The binder covered a mostly β-stranded surface of a fluoroacetyl-CoA-specific thioesterase-like domain-containing protein from Carnobacteriaceae, taking in the target's N-terminal loop, the strand that follows it and the strands alongside.

Target sequence: MFNTYEKIFTVKESETAEAVGSGSVPVLSTPHMIAYMENTAMDLISEELNETDTSVGVLINVNHLAPTAVNKVVSVEAKQTDKSGKEYTYEIKAYVDEKLIGKATHKRMIVDKEEFMKK

Starting binder, a 121-residue nanobody (VHH): ELQLVESGGGLVQAGGSLTVSCAASGSTLSNYAMGWSRQAPGKERELVAEITRRGSINYADTVKGRFTISRDNAKNTLYLQMNSLKPEDTAMYYCAAQLPTRSLPPPETYWGQGTQVTVSG

Computed backbone of the complex, before any changes:
Amino acid sequence: MFNTYEKIFTVKESETAEAVGSGSVPVLSTPHMIAYMENTAMDLISEELNETDTSVGVLINVNHLAPTAVNKVVSVEAKQTDKSGKEYTYEIKAYVDEKLIGKATHKRMIVDKEEFMKK
Amino acid sequence: ELQLVESGGGLVQAGGSLTVSCAASGSTLSNYAMGWSRQAPGKERELVAEITRRGSINYADTVKGRFTISRDNAKNTLYLQMNSLKPEDTAMYYCAAQLPTRSLPPPETYWGQGTQVTVSG
């Protein structure tokens, strides 16, 4: 089992700053770059989960370093850098080709699915 | 289709050194994140070292400073140089490769059949 994970995303028109209301330009929005990053870390931690558990994001600190046009391919690499009880820490980097377009520190917590939702 | 074949395992004295190799065929190693895992009898398989497509390297704490992972793209081969070997390093060593995924469930990991490393003394 690897401590790193890579996912590939293609930027959709619905994911631009203009489309989601986070800005006025038709480039990948910061919120959706974050969504790519969290999704990548979520898949990495999924191999640690029991059937009754899930993970939830509890912190993300991100720099959006470059704009990305619709239809560009974004590669996201997540690396687990720490584990303390049920809290896992990740360093995440996003690239277009070989250019770094964003980086983040992210924390996720393993929780019981039913307890978290409070039925 | 990617195939991975490990070699170079054997018996070595404690304190000694050994290099294991993983030859890839059917695809180009540079397209994969690569790693070495090991499994001792009765224990779970554990990650030893990994190298991402972009060359970022991670080691397990138990081998840090003693083991070196490297990749030779011209030979399509992954290496693990093991120094200062201990009896606790005795295990079957497996090469692994993983492609980036595009959206859905955990990536398929390709495994070799393993090479045995035995450290005596």

Residues are numbered sequentially along each chain, not by an antibody scheme. All structures and changes in binding were computed, not measured at the bench. Each mutant was made from, and compared with, the best design so far, called the reference.

## Mutant 1: positions 33 and 50

This mutant combined A to L at position 33 (CDR1) with E to D at position 50 (CDR2). Both old residues lay against target F2, and E50 also hydrogen-bonded to target N3 and T4. By prediction, the pair likely disfavored complex formation, and it was not kept. L33 reached target T4, but D50 lost the bond to that residue's backbone, perhaps because aspartate is one carbon shorter.

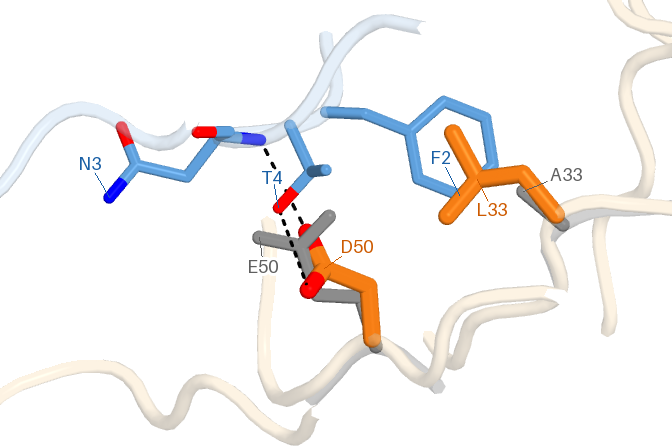
The swaps A to L at position 33 and E to D at position 50, with old side chains gray, new ones orange, and target F2, N3 and T4 blue. In every panel, a dashed line is a polar contact in that particular model; some don't hold up in repeat predictions, and the text doesn't count them.

## Mutant 2: positions 53, 103 and 104

The swaps were R to L at position 53 (CDR2) and, in CDR3, S to I at position 103 and L to M at position 104. R53 had formed a salt bridge with target E6, the S103 backbone had bonded to target K7, and L104 had no stable partner. These changes greatly weakened predicted binding and were discarded. M104 met target M42, but L53 and I103 only grazed the target, and binder T101 lost its backbone bond to target E6. Hydrophobic contact apparently could not replace the polar links.

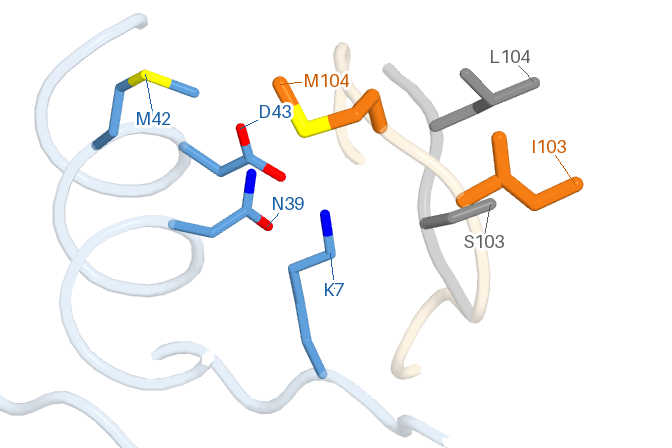
The swaps S to I at position 103 and L to M at position 104, with target K7, N39, M42 and D43.

## Mutant 3: position 33

Here A to L at position 33, against target F2, was made alone. It rendered the binder neither more nor less potent in prediction, so the reference stood. Leucine added contact with target T4 to no evident benefit, and its neutrality pointed to D50 as the liability in mutant 1.

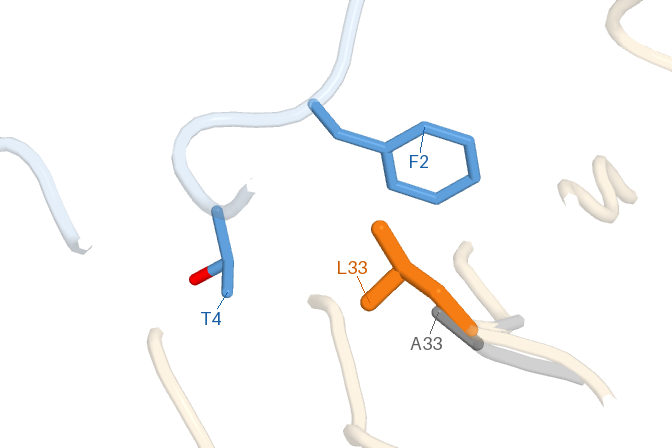
The swap A to L at position 33, with target F2 and T4.

## Mutant 4: positions 33, 101 and 102

The swap A to L at position 33, beside target F2, was joined in CDR3 by T to S at position 101 and R to Y at position 102. T101 had paired backbone to backbone with target E6 and I8, and R102 had rested on that same I8. Predicted affinity came out ahead, and this mutant became the reference. S101 kept the pairing and added a hydrogen bond to target Y5 and contact with K7, while Y102 covered target I8. Since L33 alone had been neutral, the gain probably arose from one or both CDR3 swaps.

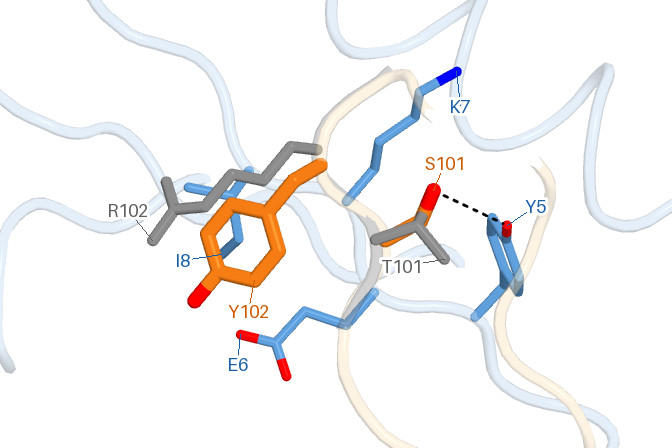
The swaps T to S at position 101 and R to Y at position 102, with target Y5, E6, K7 and I8.

## Mutant 5: positions 33 and 98

The swaps L to S at position 33 and Q to W at position 98 (CDR3) altered two residues that flanked target F2. With both in place, the binder was predicted to underperform the reference by a wide margin. W98 still touched target F2, but S33 made no lasting contact. Lost hydrophobic packing, the bulk of tryptophan or both may have been responsible.

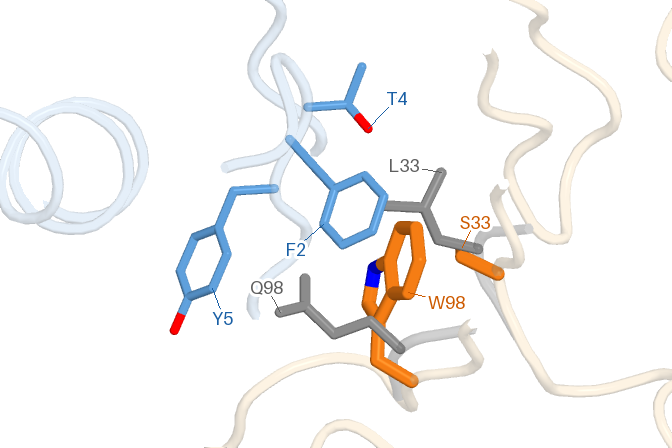
The swaps L to S at position 33 and Q to W at position 98, with target F2, T4 and Y5.

## Mutant 6: position 52

In CDR2, T to K at position 52 replaced a residue that sat against target T4. The swap was computed to disfavor complex formation strongly. No reliable bound arrangement emerged, so contacts could not explain the result, although a long cationic side chain might fit poorly near target K79.

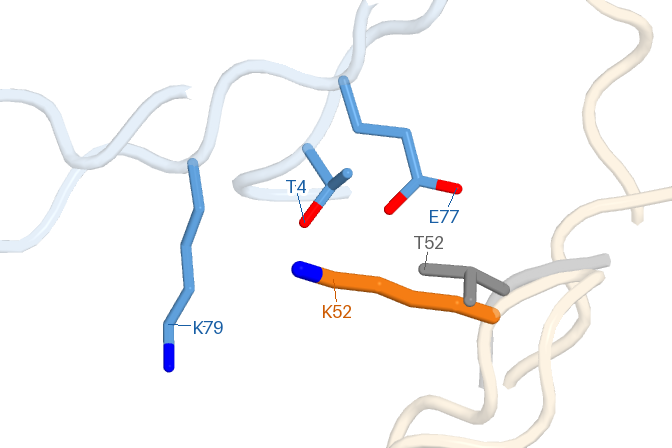
The swap T to K at position 52, with target T4, E77 and K79.

## Mutant 7: position 58

The swap N to I at position 58 (CDR2) replaced an amide that hydrogen-bonded to target K79. This change weakened predicted binding. I58 lay against target N3 and K79, and binder framework residue L47 lost its contact with target F2. The likely cost was the hydrogen bond, which an aliphatic side chain cannot form.

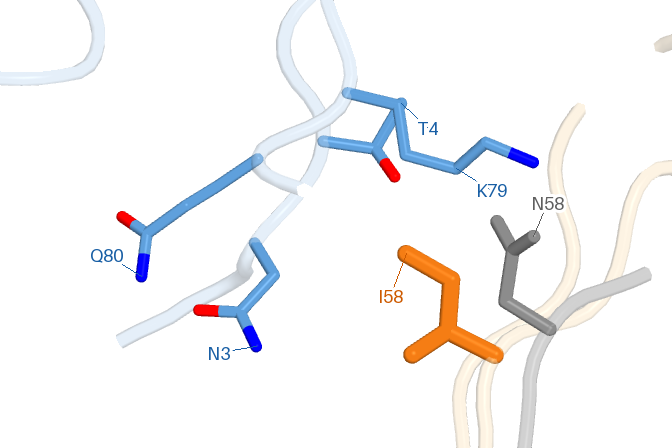
The swap N to I at position 58, with target N3, T4, K79 and Q80.

## Mutant 8: position 31

In CDR1, N to L at position 31 changed a residue with no consistent target contact. It left the binder's predicted potency about the same and was not retained. Leucine found no partner either, suggesting that the position lay outside the interface.

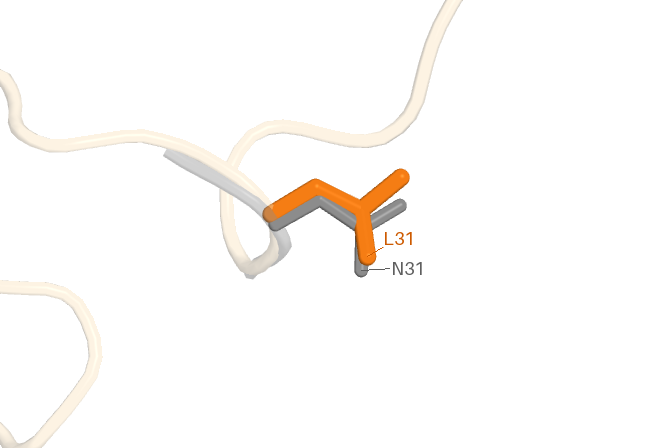
The swap N to L at position 31, with no target residue near enough to draw.

## Mutant 9: position 96

The swap A to L at position 96 enlarged a CDR3 residue touching target F2. Set against the reference, modelled affinity came out even, and alanine stayed. L96 also touched target F2, so the extra carbons seemed to be tolerated without adding anything.

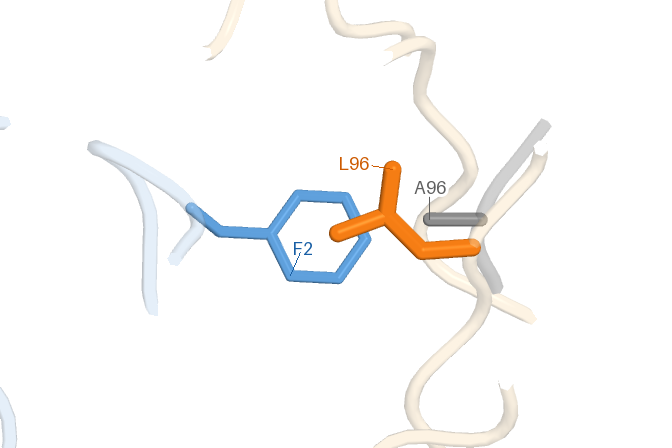
The swap A to L at position 96, with target F2.

## Mutant 10: position 50

The swap E to Y at position 50 replaced the carboxylate that bonded to the backbone of target N3 and T4 and to the T4 side chain. With tyrosine in place, the binder underperformed the reference in prediction. Y50 covered target F2 through T4 and bonded to N3, but the original hydrogen bonds vanished, as did the hold of binder N58 on target K79. As with aspartate, the result suggested that both the reach and the acceptor oxygens of glutamate mattered.

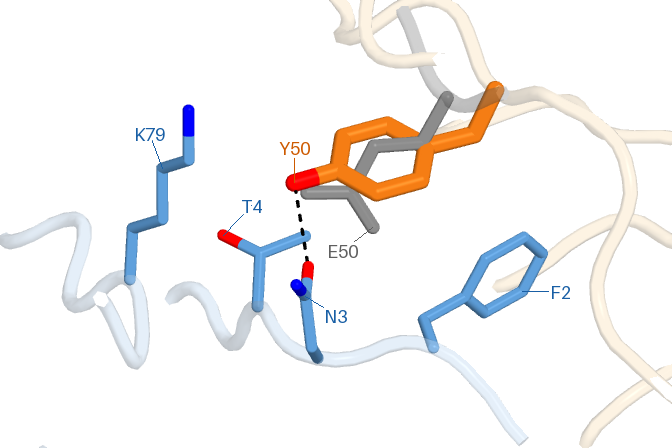
The swap E to Y at position 50, with target F2, N3, T4 and K79.

## Mutant 11: position 33

The swap L to G at position 33 removed the side chain lying against target F2 and T4. In the prediction, this likely disfavored complex formation. G33 only brushed target F2. Because alanine had matched leucine, a methyl group may have been the minimum needed here, though glycine could also have loosened the loop.

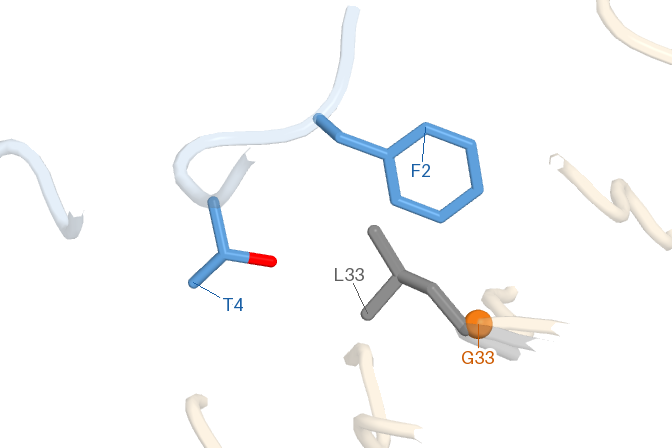
The swap L to G at position 33, with target F2 and T4.

## Mutant 12: position 33

Next, L to Y at position 33 put an aromatic ring where leucine had met target F2 and T4. This swap sharply weakened computed binding. Y33 touched target T4 and E6 and hydrogen-bonded to E77, but no longer engaged F2. The ring was probably too large for the space beside that phenylalanine.

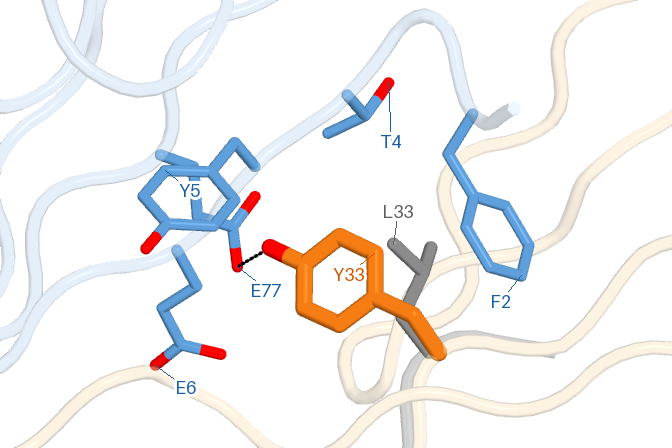
The swap L to Y at position 33, with target F2, T4, E6 and E77.

## Mutant 13: position 34

The swap M to L at position 34 (CDR1) changed a residue in glancing contact with target F2. It rendered the modelled binder neither more nor less potent and was not carried forward. L34 stayed equally peripheral, consistent with a minor role at the interface.

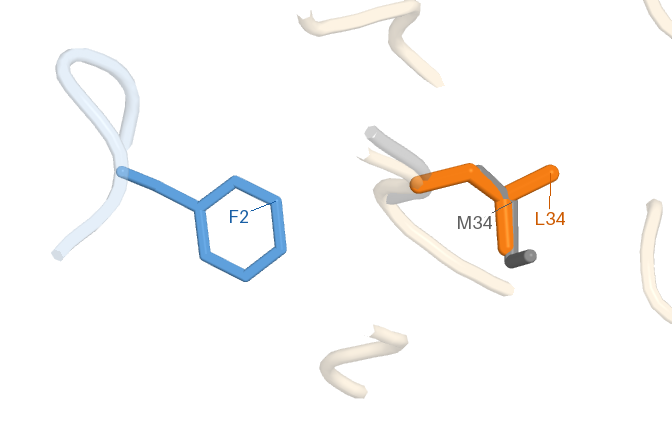
The swap M to L at position 34, with target F2.

## Mutant 14: positions 54 and 100

This mutant paired R to I at position 54 (CDR2) with P to K at position 100 (CDR3). R54 had formed salt bridges with target E77 and E98, bonded to S75 and the D97 backbone, and leaned on Y95. Binder P100 had rested on target E6 and I8. Predicted affinity came out far behind the reference. The complex could not be modelled with confidence, leaving the cause open. Isoleucine could not have reproduced the polar network of arginine, and losing proline may have unsettled CDR3.

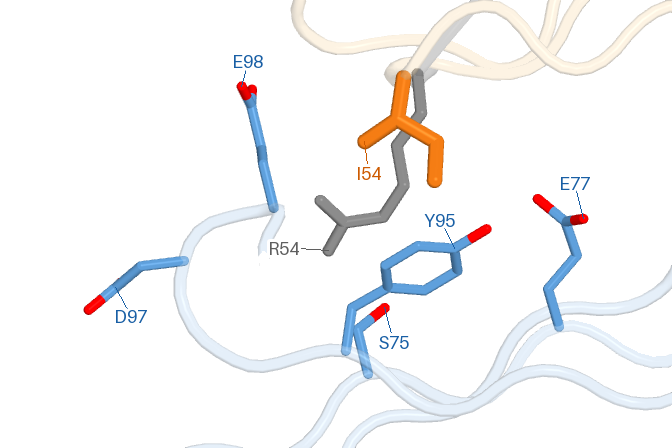
The swap R to I at position 54, with target S75, E77, Y95, D97 and E98.

## Mutant 15: positions 50, 101 and 103

The swaps were E to N at position 50, S to W at position 101 and S to D at position 103. E50 had bonded to target N3 and T4, S101 had run along target Y5 through I8, and S103 had skimmed target K7. With all three in place, the binder was predicted to fall far short of the reference. W101 kept its backbone pairing and reached target D43, but D103 had no partner and N50 retained only contact with target F2. Losing the glutamate's bonds plausibly contributed, though no swap was isolated.

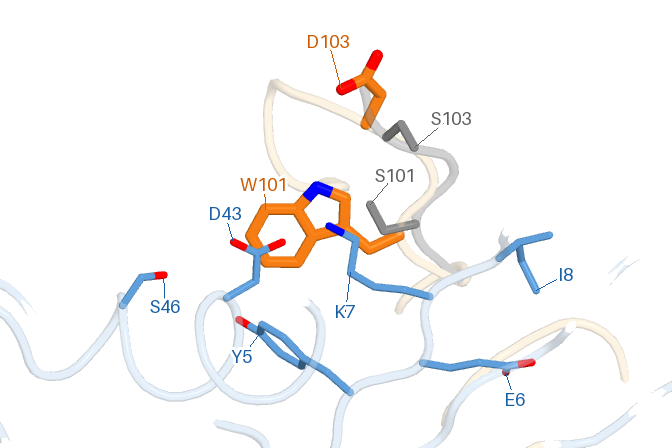
The swaps S to W at position 101 and S to D at position 103, with target Y5 through I8, D43 and S46.

## Mutant 16: position 101

The swap S to G at position 101 changed a residue that bonded to target Y5, touched K7 and paired with the backbone of E6 and I8. By computation it likely favored complex formation, and the mutant became the reference. G101 kept only the backbone pairing, while binder Q98 and P106 gained contact with target Y5. Removing the side chain may have let the loop settle more closely around that ring.

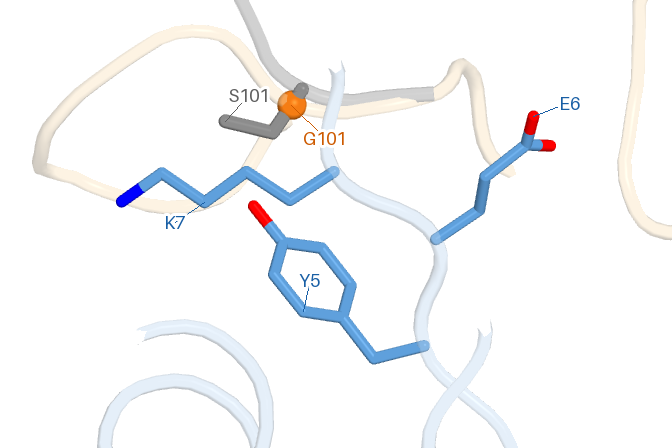
The swap S to G at position 101, with target Y5, E6 and K7.

## Mutant 17: positions 103 and 109

In CDR3, S to R at position 103 accompanied T to D at position 109. The old residues had lightly touched target K7 and F2, respectively. Together the swaps weakened predicted binding, and the reference was unchanged. R103 lay along target F9 and the like-charged K12, bonded to the T10 backbone and formed a salt bridge with E15. Binder D109 sat close to target E47. Repulsion at either site could have outweighed the new contacts.

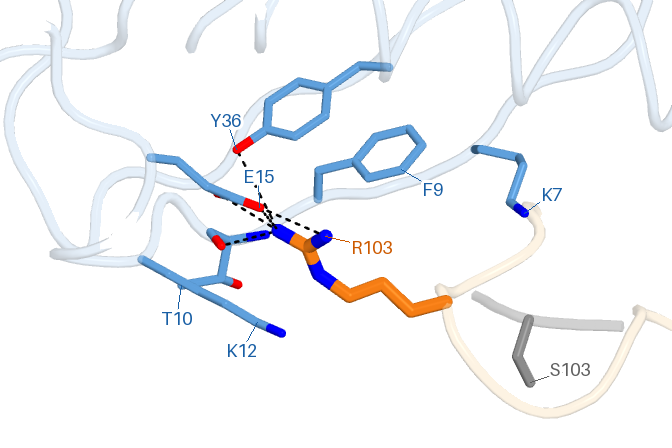
The swap S to R at position 103, with target K7, F9, T10, K12 and E15.

## Mutant 18: positions 103 and 105

Here S to R at position 103 was combined with P to D at position 105, also in CDR3. S103 had grazed target K7, and P105 had lacked a stable contact. The pair rendered the binder more potent in prediction and was carried forward. R103 repeated its contacts from mutant 17 and added backbone bonds to target K7 and I8, while binder Q98 gained bonds to the backbone of target T4 and E6. D105 scarcely touched target K7 and D43. Arginine may have supplied the gain, or replacing proline may have let the loop adjust. Since R103 again lay near target K12, D109 seemed the likelier liability in mutant 17.

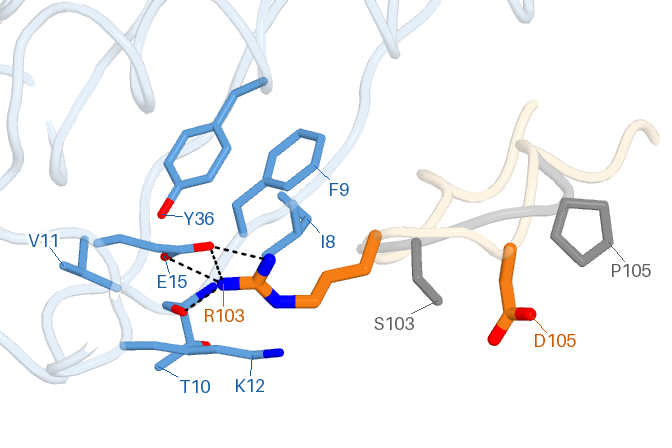
The swaps S to R at position 103 and P to D at position 105, with the old binder laid onto the new pose beside target I8 through K12 and E15.

## Mutant 19: positions 101, 103 and 105

The swaps were G to T at position 101, R to S at position 103 and D to G at position 105. G101 had paired with target E6 and I8, R103 had reached from target K7 to E15, and D105 had made only marginal contact. With these in place, the binder greatly underperformed the reference in prediction. T101 kept the pairing and bonded to target Y5, G105 brushed that tyrosine, and S103 retained only a backbone bond to target K7. Binder Q98 and Y102 also lost hydrogen bonds. The shortened grip along the strand probably contributed, but the swaps could not be separated.

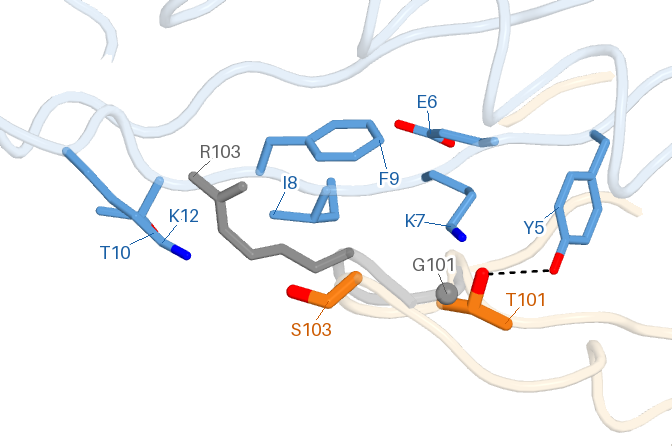
The swaps G to T at position 101 and R to S at position 103, with target Y5 through T10 and K12.

## The resulting design

Mutant 18 was the best design overall, with a confidently modelled interface and predicted binding far better than at the start. It differed from the starting binder by carrying L33, G101, Y102, R103 and D105.

Final sequence: ELQLVESGGGLVQAGGSLTVSCAASGSTLSNYLMGWSRQAPGKERELVAEITRRGSINYADTVKGRFTISRDNAKNTLYLQMNSLKPEDTAMYYCAAQLPGYRLDPPETYWGQGTQVTVSG

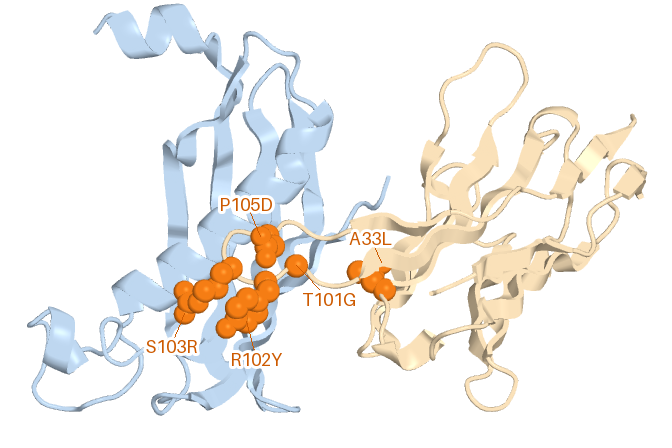
The whole final complex, with the target pale blue, the binder pale orange and side chains that differ from the start as orange spheres.

The predictions favored a binder whose CDR3 paired with the backbone of target E6 and I8. Glycine suited position 101 better than serine, flanked by P100 and Y102 against target I8. Arginine at position 103 extended the interface to target E15 and was favored together with D105, although neither was tested alone.

Around target F2, the predictions favored alanine or leucine at binder positions 33 and 96, alongside L47 and Q98. In CDR2 they favored the original polar residues: glutamate at position 50 for the backbone of target N3 and T4, threonine at 52, and asparagine at 58 for target K79. Arginines at 53 and 54 complemented the target's acidic E6, E77 and E98, though they were replaced only in combination with other swaps.

The changes to avoid, by these predictions, were glycine or tyrosine at position 33, lysine at 52, probably an acid at 109, and swaps that traded the hydrogen bonds and salt bridges of CDR2 for hydrophobic bulk.